Biochemist: The target is nucleoside diphosphate kinase: MERTLVIVKPDGIKRGLIGEVISRYERKGLKIVECRMIEADKATLEKHYIEHREKPFYEELVSYMMGGSIMVMIVEGNNAIKLVRNINGKTNPVDAEPGTIRGDFANTMTENIVHASDSVEAAEREISIWF

The starting design is a 65-residue minibinder: SKLEEYLEMFREQGMDEMMEMFQKMAEKYEKKFFEKNGSASEEEIDELMEETYANFMEMMRILMQ

Structure prediction before any mutation:
Amino acid sequence: MERTLVIVKPDGIKRGLIGEVISRYERKGLKIVECRMIEADKATLEKHYIEHREKPFYEELVSYMMGGSIMVMIVEGNNAIKLVRNINGKTNPVDAEPGTIRGDFANTMTENIVHASDSVEAAEREISIWF
Amino acid sequence: SKLEEYLEMFREQGMDEMMEMFQKMAEKYEKKFFEKNGSASEEEIDELMEETYANFMEMMRILMQ
Repeated sequence: MERTLVIVKPDGIKRGLIGEVISRYERKGLKIVECRMIEADKATLEKHYIEHREKPFYEELVSYMMGGSIMVMIVEGNNAIKLVRNINGKTNPVDAEPGTIRGDFANTMTENIVHASDSVEAAEREISIWF
Repeated sequence: SKLEEYLEMFREQGMDEMMEMFQKMAEKYEKKFFEKNGSASEEEIDELMEETYANFMEMMRILMQ
């Protein structure tokens, strides 16, 4: 069974969308196998964004995500990586279709509710970082 | 100035949080430029702000994934 990492971002938590996000994955036939509410620390975020460590904005990347609680999840199922990303919708909510999380609930790029791993390699790495 | 143009662009689109984030990044990079070089022409500042805007938009794209 394929696994992916999902994060409900601080804006998703503030808006009370944790249950909606989980429900959409479960209704698609995916399983939530791990779920933690945490405040991300600097060291973990540095690992998450490590491929951008040479960018002039690396410190801003890390500090942006430290601003509140997040929920990290492992979601499991057939084709979980692609299915979760399809359920989330396009990253810019203006372009996200109705029926997706971002298309239904987001209206700005800075508050797009969720993150999900974009490949098997990313999912394995991100799961090891967050769990 | 390029900085004022970018700030007004965010403001006109109702993107106050992005405007504030960009402004903080721009002020940081401008301060670093002056510390390294001692002075800056209007052209040098405008070029810095264009580079800063490109970096900011790349950062936002990464954060939004």

Where do they meet?

Structural biologist: The binder's second and third helices lie across a site that includes target P56, F57, L61 and Y64, with acidic E59 and E60 alongside. The site extends to the target's M109–N112 loop, and the binder's C-terminal end reaches target K9 and R102. All structures and effects here come from computation, not from experiment.

Biochemist: Take the binder mutations K28->N/M60->T/I62->N/M64->F. K28 forms salt bridges with target E59 and E60, M60 touches target T110, and I62 sits among target Y49, H52, F57 and L61. M64 lies on target M109 and T110, its backbone bonded to target N112.

Structural biologist: The combination is predicted to be severely damaging, and no reliable binding arrangement emerges. Losing both charge pairing and hydrophobic packing could explain it, but no single mutation can be blamed.

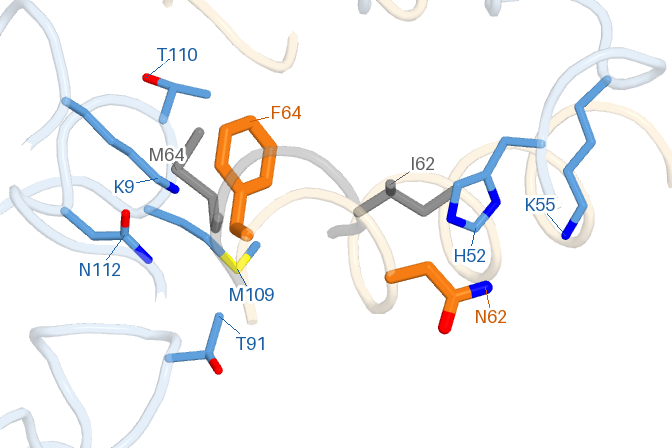
M64->F and I62->N near target K9, H52, M109 and T110, with old side chains gray, new ones orange and target residues blue. Dashes in these pictures mark polar contacts in a single prediction; the text goes by what most predictions agree on, which may be fewer bonds.

Biochemist: What about M64->D alone, replacing that methionine on target M109 and T110?

Structural biologist: This candidate is predicted to bind more weakly. D64 touches target N112 and makes backbone hydrogen bonds to it and target R102, but leaves M109 and T110. A short, charged side chain probably cannot replace methionine's nonpolar reach.

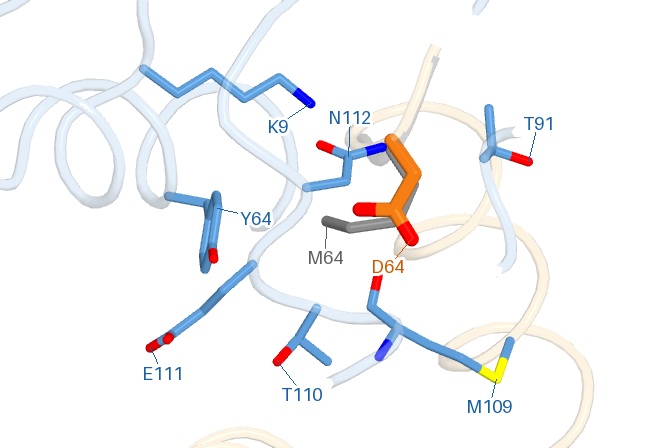
M64->D beside target T91, M109, T110 and N112.

Biochemist: And M18->V/M21->F? M18 only grazes target T110, while M21 rests on target Y64.

Structural biologist: The pair is predicted to be tolerated, with no clear gain, so the starting design remains the current lead. V18 settles on target T110, and F21 touches target E60 as well as Y64. Extra contacts evidently need not improve a design.

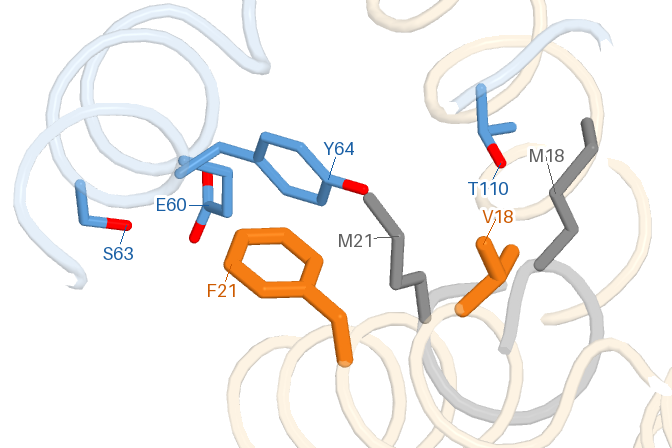
M21->F and M18->V with target E60, Y64 and T110.

Biochemist: How does M18->E/L63->I fare? Besides that glancing M18, it changes L63, which packs against target L61 and Y64 and has a backbone hydrogen bond to target K9.

Structural biologist: The modelled interface improves, and this becomes the current lead. E18 hydrogen-bonds to the backbone of target M109. I63 keeps target K9 and Y64 but leaves L61, while binder M64 gains target T91 and N92. Anchoring the target loop may help, though either mutation could be responsible.

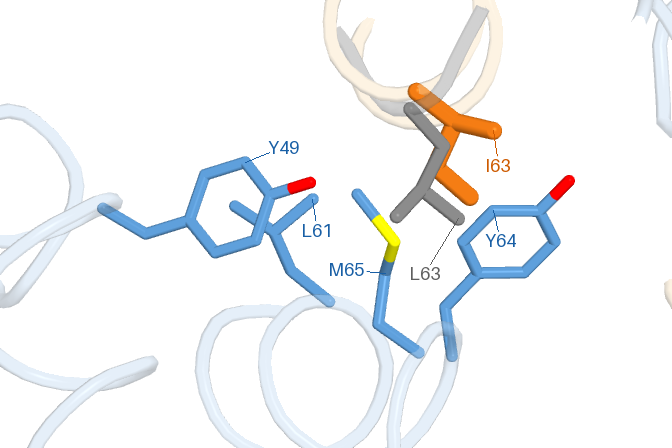
L63->I among target Y49, L61, Y64 and M65.

Biochemist: Y29 hydrogen-bonds to the backbone of target P56. What happens with Y29->W?

Structural biologist: It is predicted to bind more tightly, so W29 joins the current lead. The tryptophan covers target P56 and F57 and hydrogen-bonds to target E60, and binder K32 gains a salt bridge with target E59. The indole probably suits this spot because it combines a broad nonpolar face with an NH donor.

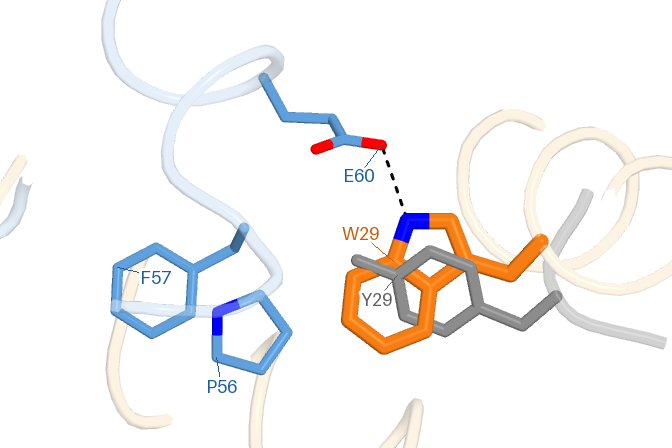
Y29->W next to target P56, F57 and E60.

Biochemist: Consider L3->R/E17->I. L3 has no stable contact with the target, and E17 sits near the like charge of target E111.

Structural biologist: Predicted binding is essentially unchanged, and neither mutation is kept. R3 stays off the interface, I17 packs against target E111, and binder E18 gains hydrogen bonds to target T110. Removing a repulsion looks sensible, so the contacts do not explain the flat result.

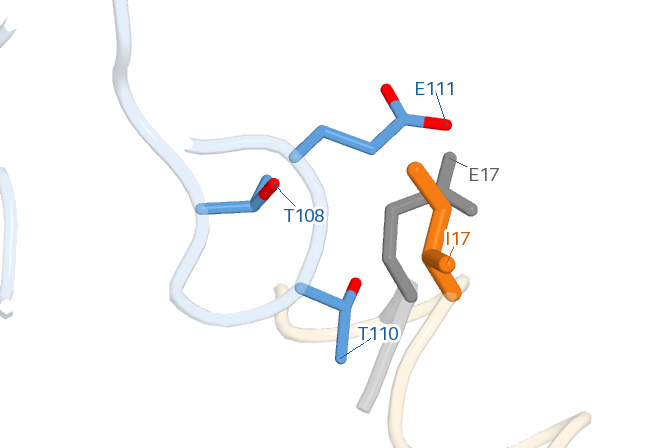
E17->I near target T108, T110 and E111.

Biochemist: What of E17->Y/N55->H/I62->S/I63->A? E17 faces target E111, N55 rests on target P56 and F57, I62 occupies its largely aromatic pocket, and I63 touches target Y64 and K9.

Structural biologist: The modelled interface deteriorates sharply, leaving no dependable placement for the binder. Shrinking both isoleucines plausibly strips away central hydrophobic packing, although the other mutations may contribute.

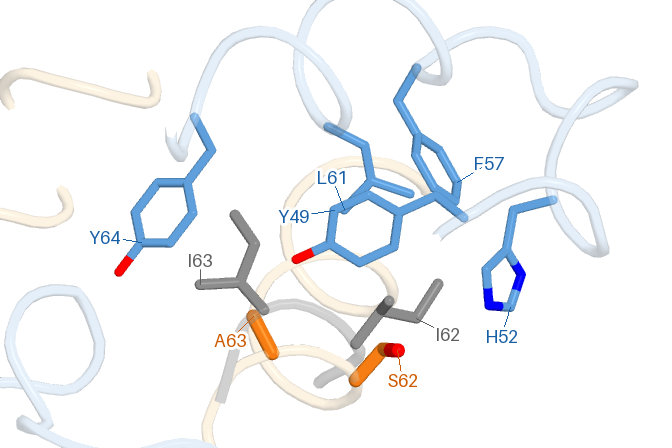
I63->A and I62->S laid onto the current lead's pose, with target Y49, H52, F57, L61 and Y64.

Biochemist: And N55->I/I62->N, exchanging the residue on target P56 and F57 with the one in that pocket?

Structural biologist: The exchange is predicted to impair binding drastically, again without a trustworthy complex. The composition is identical, so position matters. Asparagine at 62 would probably bury a polar amide among nonpolar surfaces, but I55 could also be at fault.

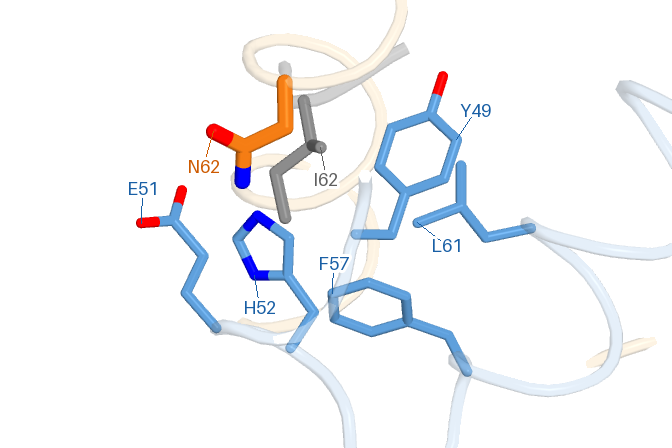
I62->N with target Y49, H52, F57 and L61.

Biochemist: How about E17->I/K31->R/E50->K/M60->I? E17 is near target E111, K31 and E50 have no lasting target contacts, and M60 lies on target M109 and T110.

Structural biologist: This set is predicted to be advantageous, and all four enter the current lead. I17 rests on target E111, I60 retains methionine's partners, and R31 and K50 stay clear of the target. Binder E18 adds hydrogen bonds to target T110. The I17 contact and those bonds appeared earlier without benefit, so the fit of I60 or the shift in overall charge may matter, but neither is isolated.

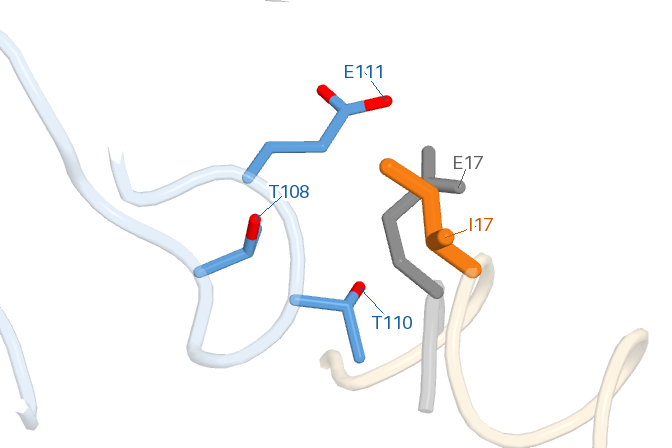
E17->I beside target T108, T110 and E111.

Biochemist: Now M15->L/M21->Q/I60->R/I63->V. In the current lead, M15 touches target M109, M21 touches target T110, I60 touches both, and I63 meets target Y64 and K9.

Structural biologist: Much weaker binding is predicted. L15 loses its contact and Q21 only brushes the target. R60 hydrogen-bonds to the backbone of target M109 but leaves T110, while V63 keeps its partners. Thinner nonpolar cover over the loop is a likely cause.

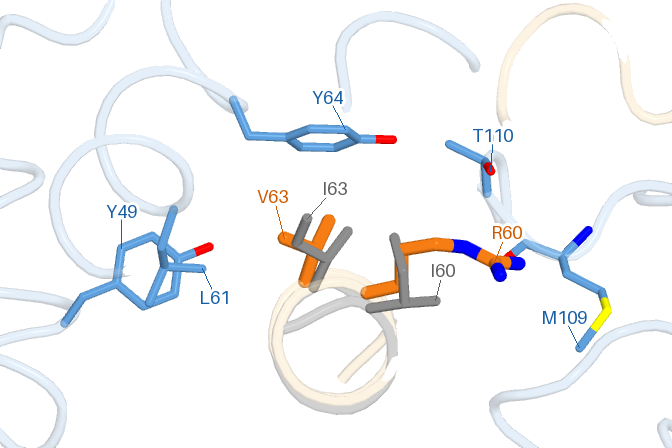
I63->V and I60->R with target L61, Y64, M109 and T110.

Biochemist: M57 hardly reaches target M109. What does M57->F do?

Structural biologist: It is predicted to make little difference and is not carried forward. F57 of the binder does pack against target M109, but perhaps too peripherally to count.

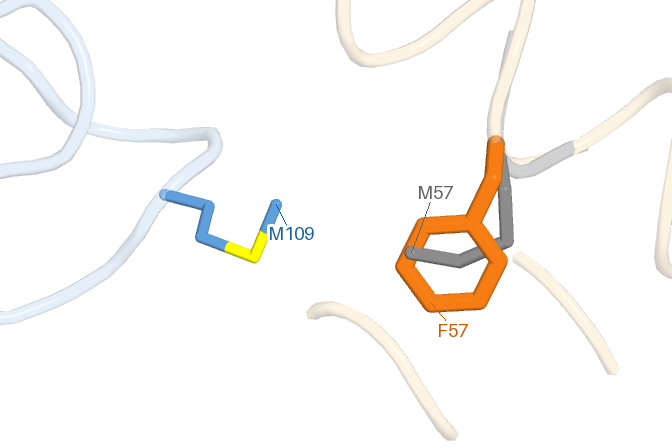
M57->F next to target M109.

Biochemist: And K32->R/K36->E? K32 pairs with target E59, whereas K36 has no regular partner on the target.

Structural biologist: Both together are predicted to be tolerated, and the current lead stands. Neither new residue holds a target contact, so the lost salt bridge seems dispensable, as exposed ion pairs often are.

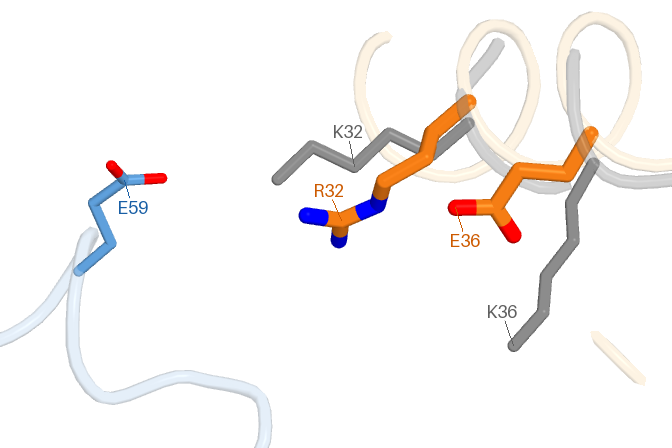
K32->R and K36->E, with target E59.

Biochemist: What about S41->T, at a binder loop position with no persistent target contact?

Structural biologist: The modelled interface is about as good as before, so serine stays. T41 is also away from the target, where an extra methyl group should matter little.

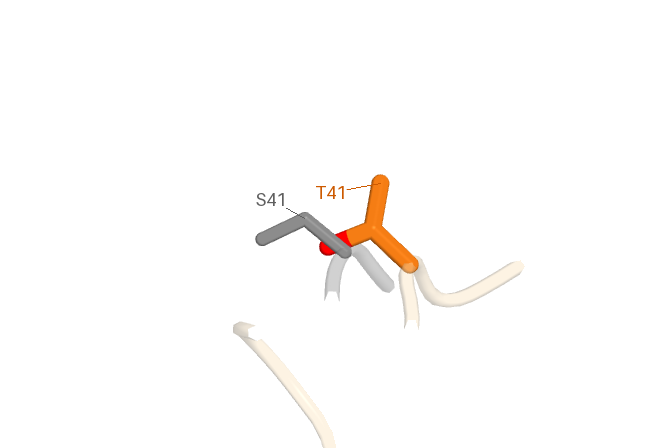
S41->T, with no target residue close enough to be drawn.

Biochemist: Take K28->R/E58->L/I60->W/M64->A. K28 pairs with target E59 and E60, and E58 lies on target K55 and F57, pairing with the lysine. I60 covers target M109 and T110, and M64 packs against target T91, N92 and M109.

Structural biologist: These are predicted to be very damaging. R28 keeps its salt bridges, but L58 cannot make one. W60 trades target M109 for Y64, A64 loses target N92, and binder E18 loses its bonds to the loop backbone. The bulky tryptophan may disturb the fit, though the losses cannot be ranked.

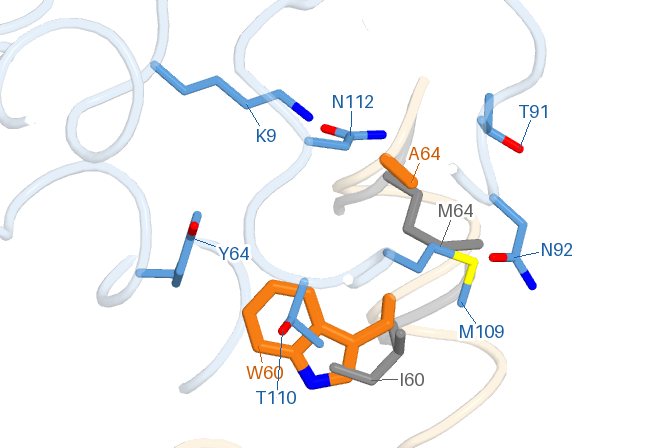
M64->A and I60->W near target Y64, T91, N92, M109 and T110.

Biochemist: E18 hydrogen-bonds to the backbone of target M109 and T110 and to the T110 side chain. What if E18->M restores the original residue?

Structural biologist: That is predicted to impair binding. M18 packs against both residues but makes none of the hydrogen bonds. Since this is the only mutation, it suggests that the carboxylate serves this loop better than nonpolar contact does.

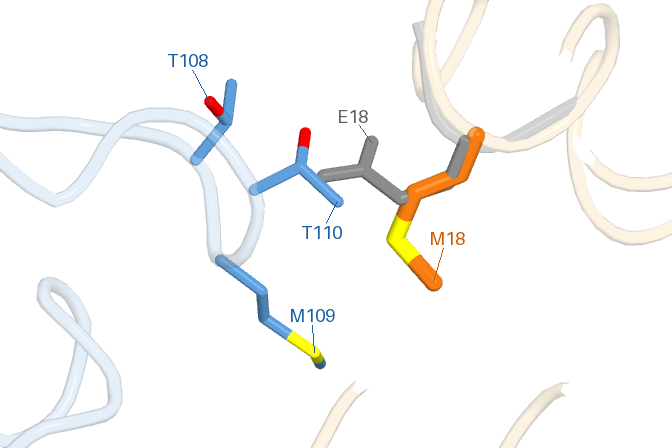
E18->M beside target T108, M109 and T110.

Biochemist: How does M59->S/I60->Q/I63->M/Q65->S do? M59 spans target F57, E60 and L61, and I60 lies on target M109 and T110. I63 meets target Y64 and K9, and the Q65 backbone bonds to target H115.

Structural biologist: The modelled interface deteriorates greatly. S59 reaches only target F57, and Q60 exchanges its packing for a hydrogen bond to target T110. M63 adds target E60 and L61, and S65 keeps the backbone bond. Polar residues at 59 and 60 are the likeliest cost.

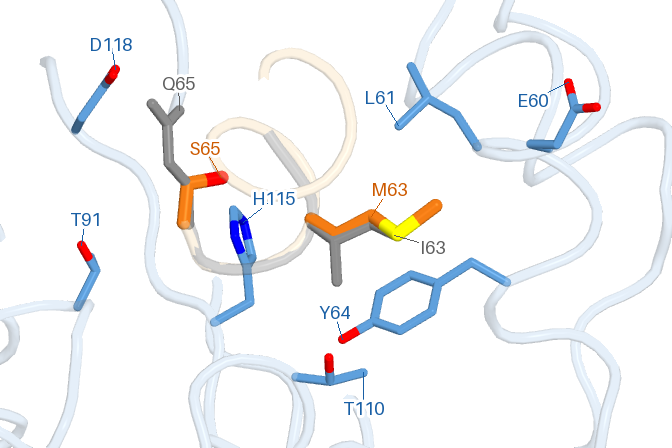
Q65->S and I63->M with target E60, L61, Y64 and H115.

Biochemist: And M15->K/I17->T/M59->K/I60->V? The old residues touch, respectively, target M109, target E111, the target's F57/E60/L61 patch, and target M109 and T110.

Structural biologist: This candidate is predicted to bind far more weakly. K15 and V60 keep their partners, T17 moves to target T108, K59 loses target L61, and binder E18 lets go of target T110. A charge on the hydrophobic patch and a looser hold on the loop may both contribute.

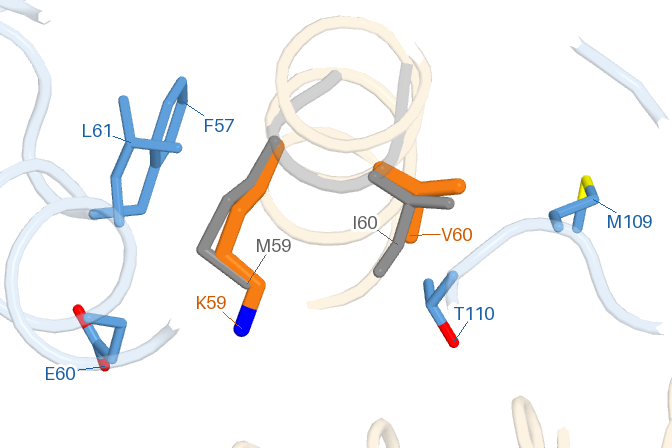
M59->K and I60->V with target F57, E60, L61, M109 and T110.

Biochemist: What about W29->V/M59->E? Both old residues contact target F57 and E60, with W29 also on target P56 and M59 on target L61.

Structural biologist: A large loss of binding is predicted, and the binder shifts position. V29 no longer holds the target, E59 of the binder pairs with target K55, and binder K28 loses its salt bridges. The new ion pair apparently cannot make up for uncovering the patch around target F57.

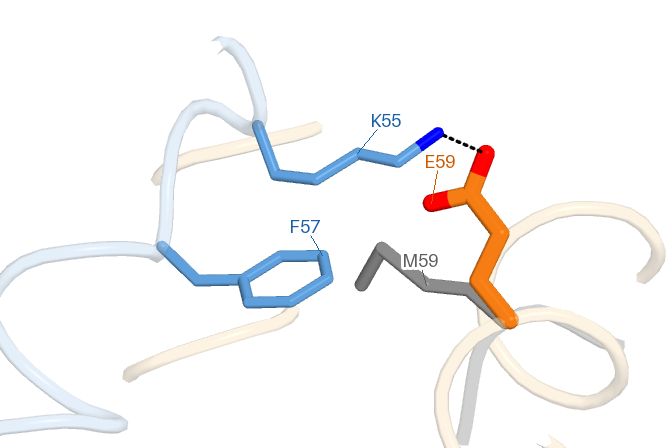
M59->E with target K55 and F57, showing the old binder laid onto the new pose.

Biochemist: Which design comes out best overall?

Structural biologist: The one carrying E17->I/M18->E/Y29->W/K31->R/E50->K/M60->I/L63->I. Its interface is modelled with confidence, and it is predicted to bind far more tightly than the starting design: SKLEEYLEMFREQGMDIEMEMFQKMAEKWERKFFEKNGSASEEEIDELMKETYANFMEMIRIIMQ

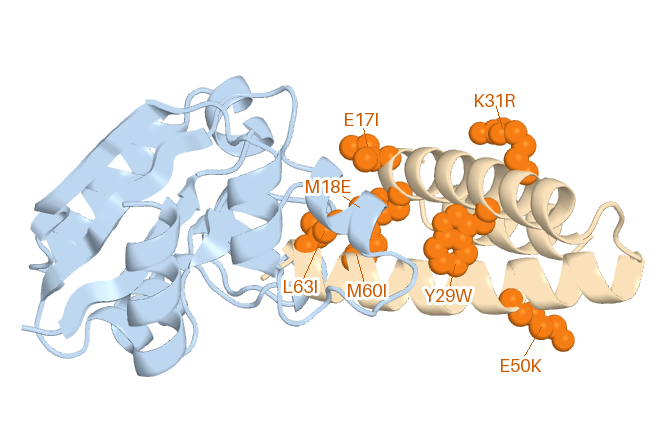
The whole final complex, with the target pale blue, the binder pale orange and side chains that differ from the start as orange spheres.

Biochemist: So what does this target want from a binder?

Structural biologist: The predictions favor hydrophobic cover around target F57, supplied by binder W29, M59 and I62, with I63 against target Y64. On the target's M109–T110 loop, they favor nonpolar I60 and M64 together with a hydrogen-bond acceptor, E18. Single mutations support tryptophan over tyrosine at 29, glutamate over methionine at 18 and methionine over aspartate at 64. The other preferences are inferred from combinations.

Binder K28 and E58 complement target charges, although their separate value is untested, while the changes at 32, 36, 41 and 57 matter little. The predictions argue against polar or charged residues at 59, 60 and 62, against a charge at 64, and against giving up fitted nonpolar packing just to add a hydrogen bond or salt bridge.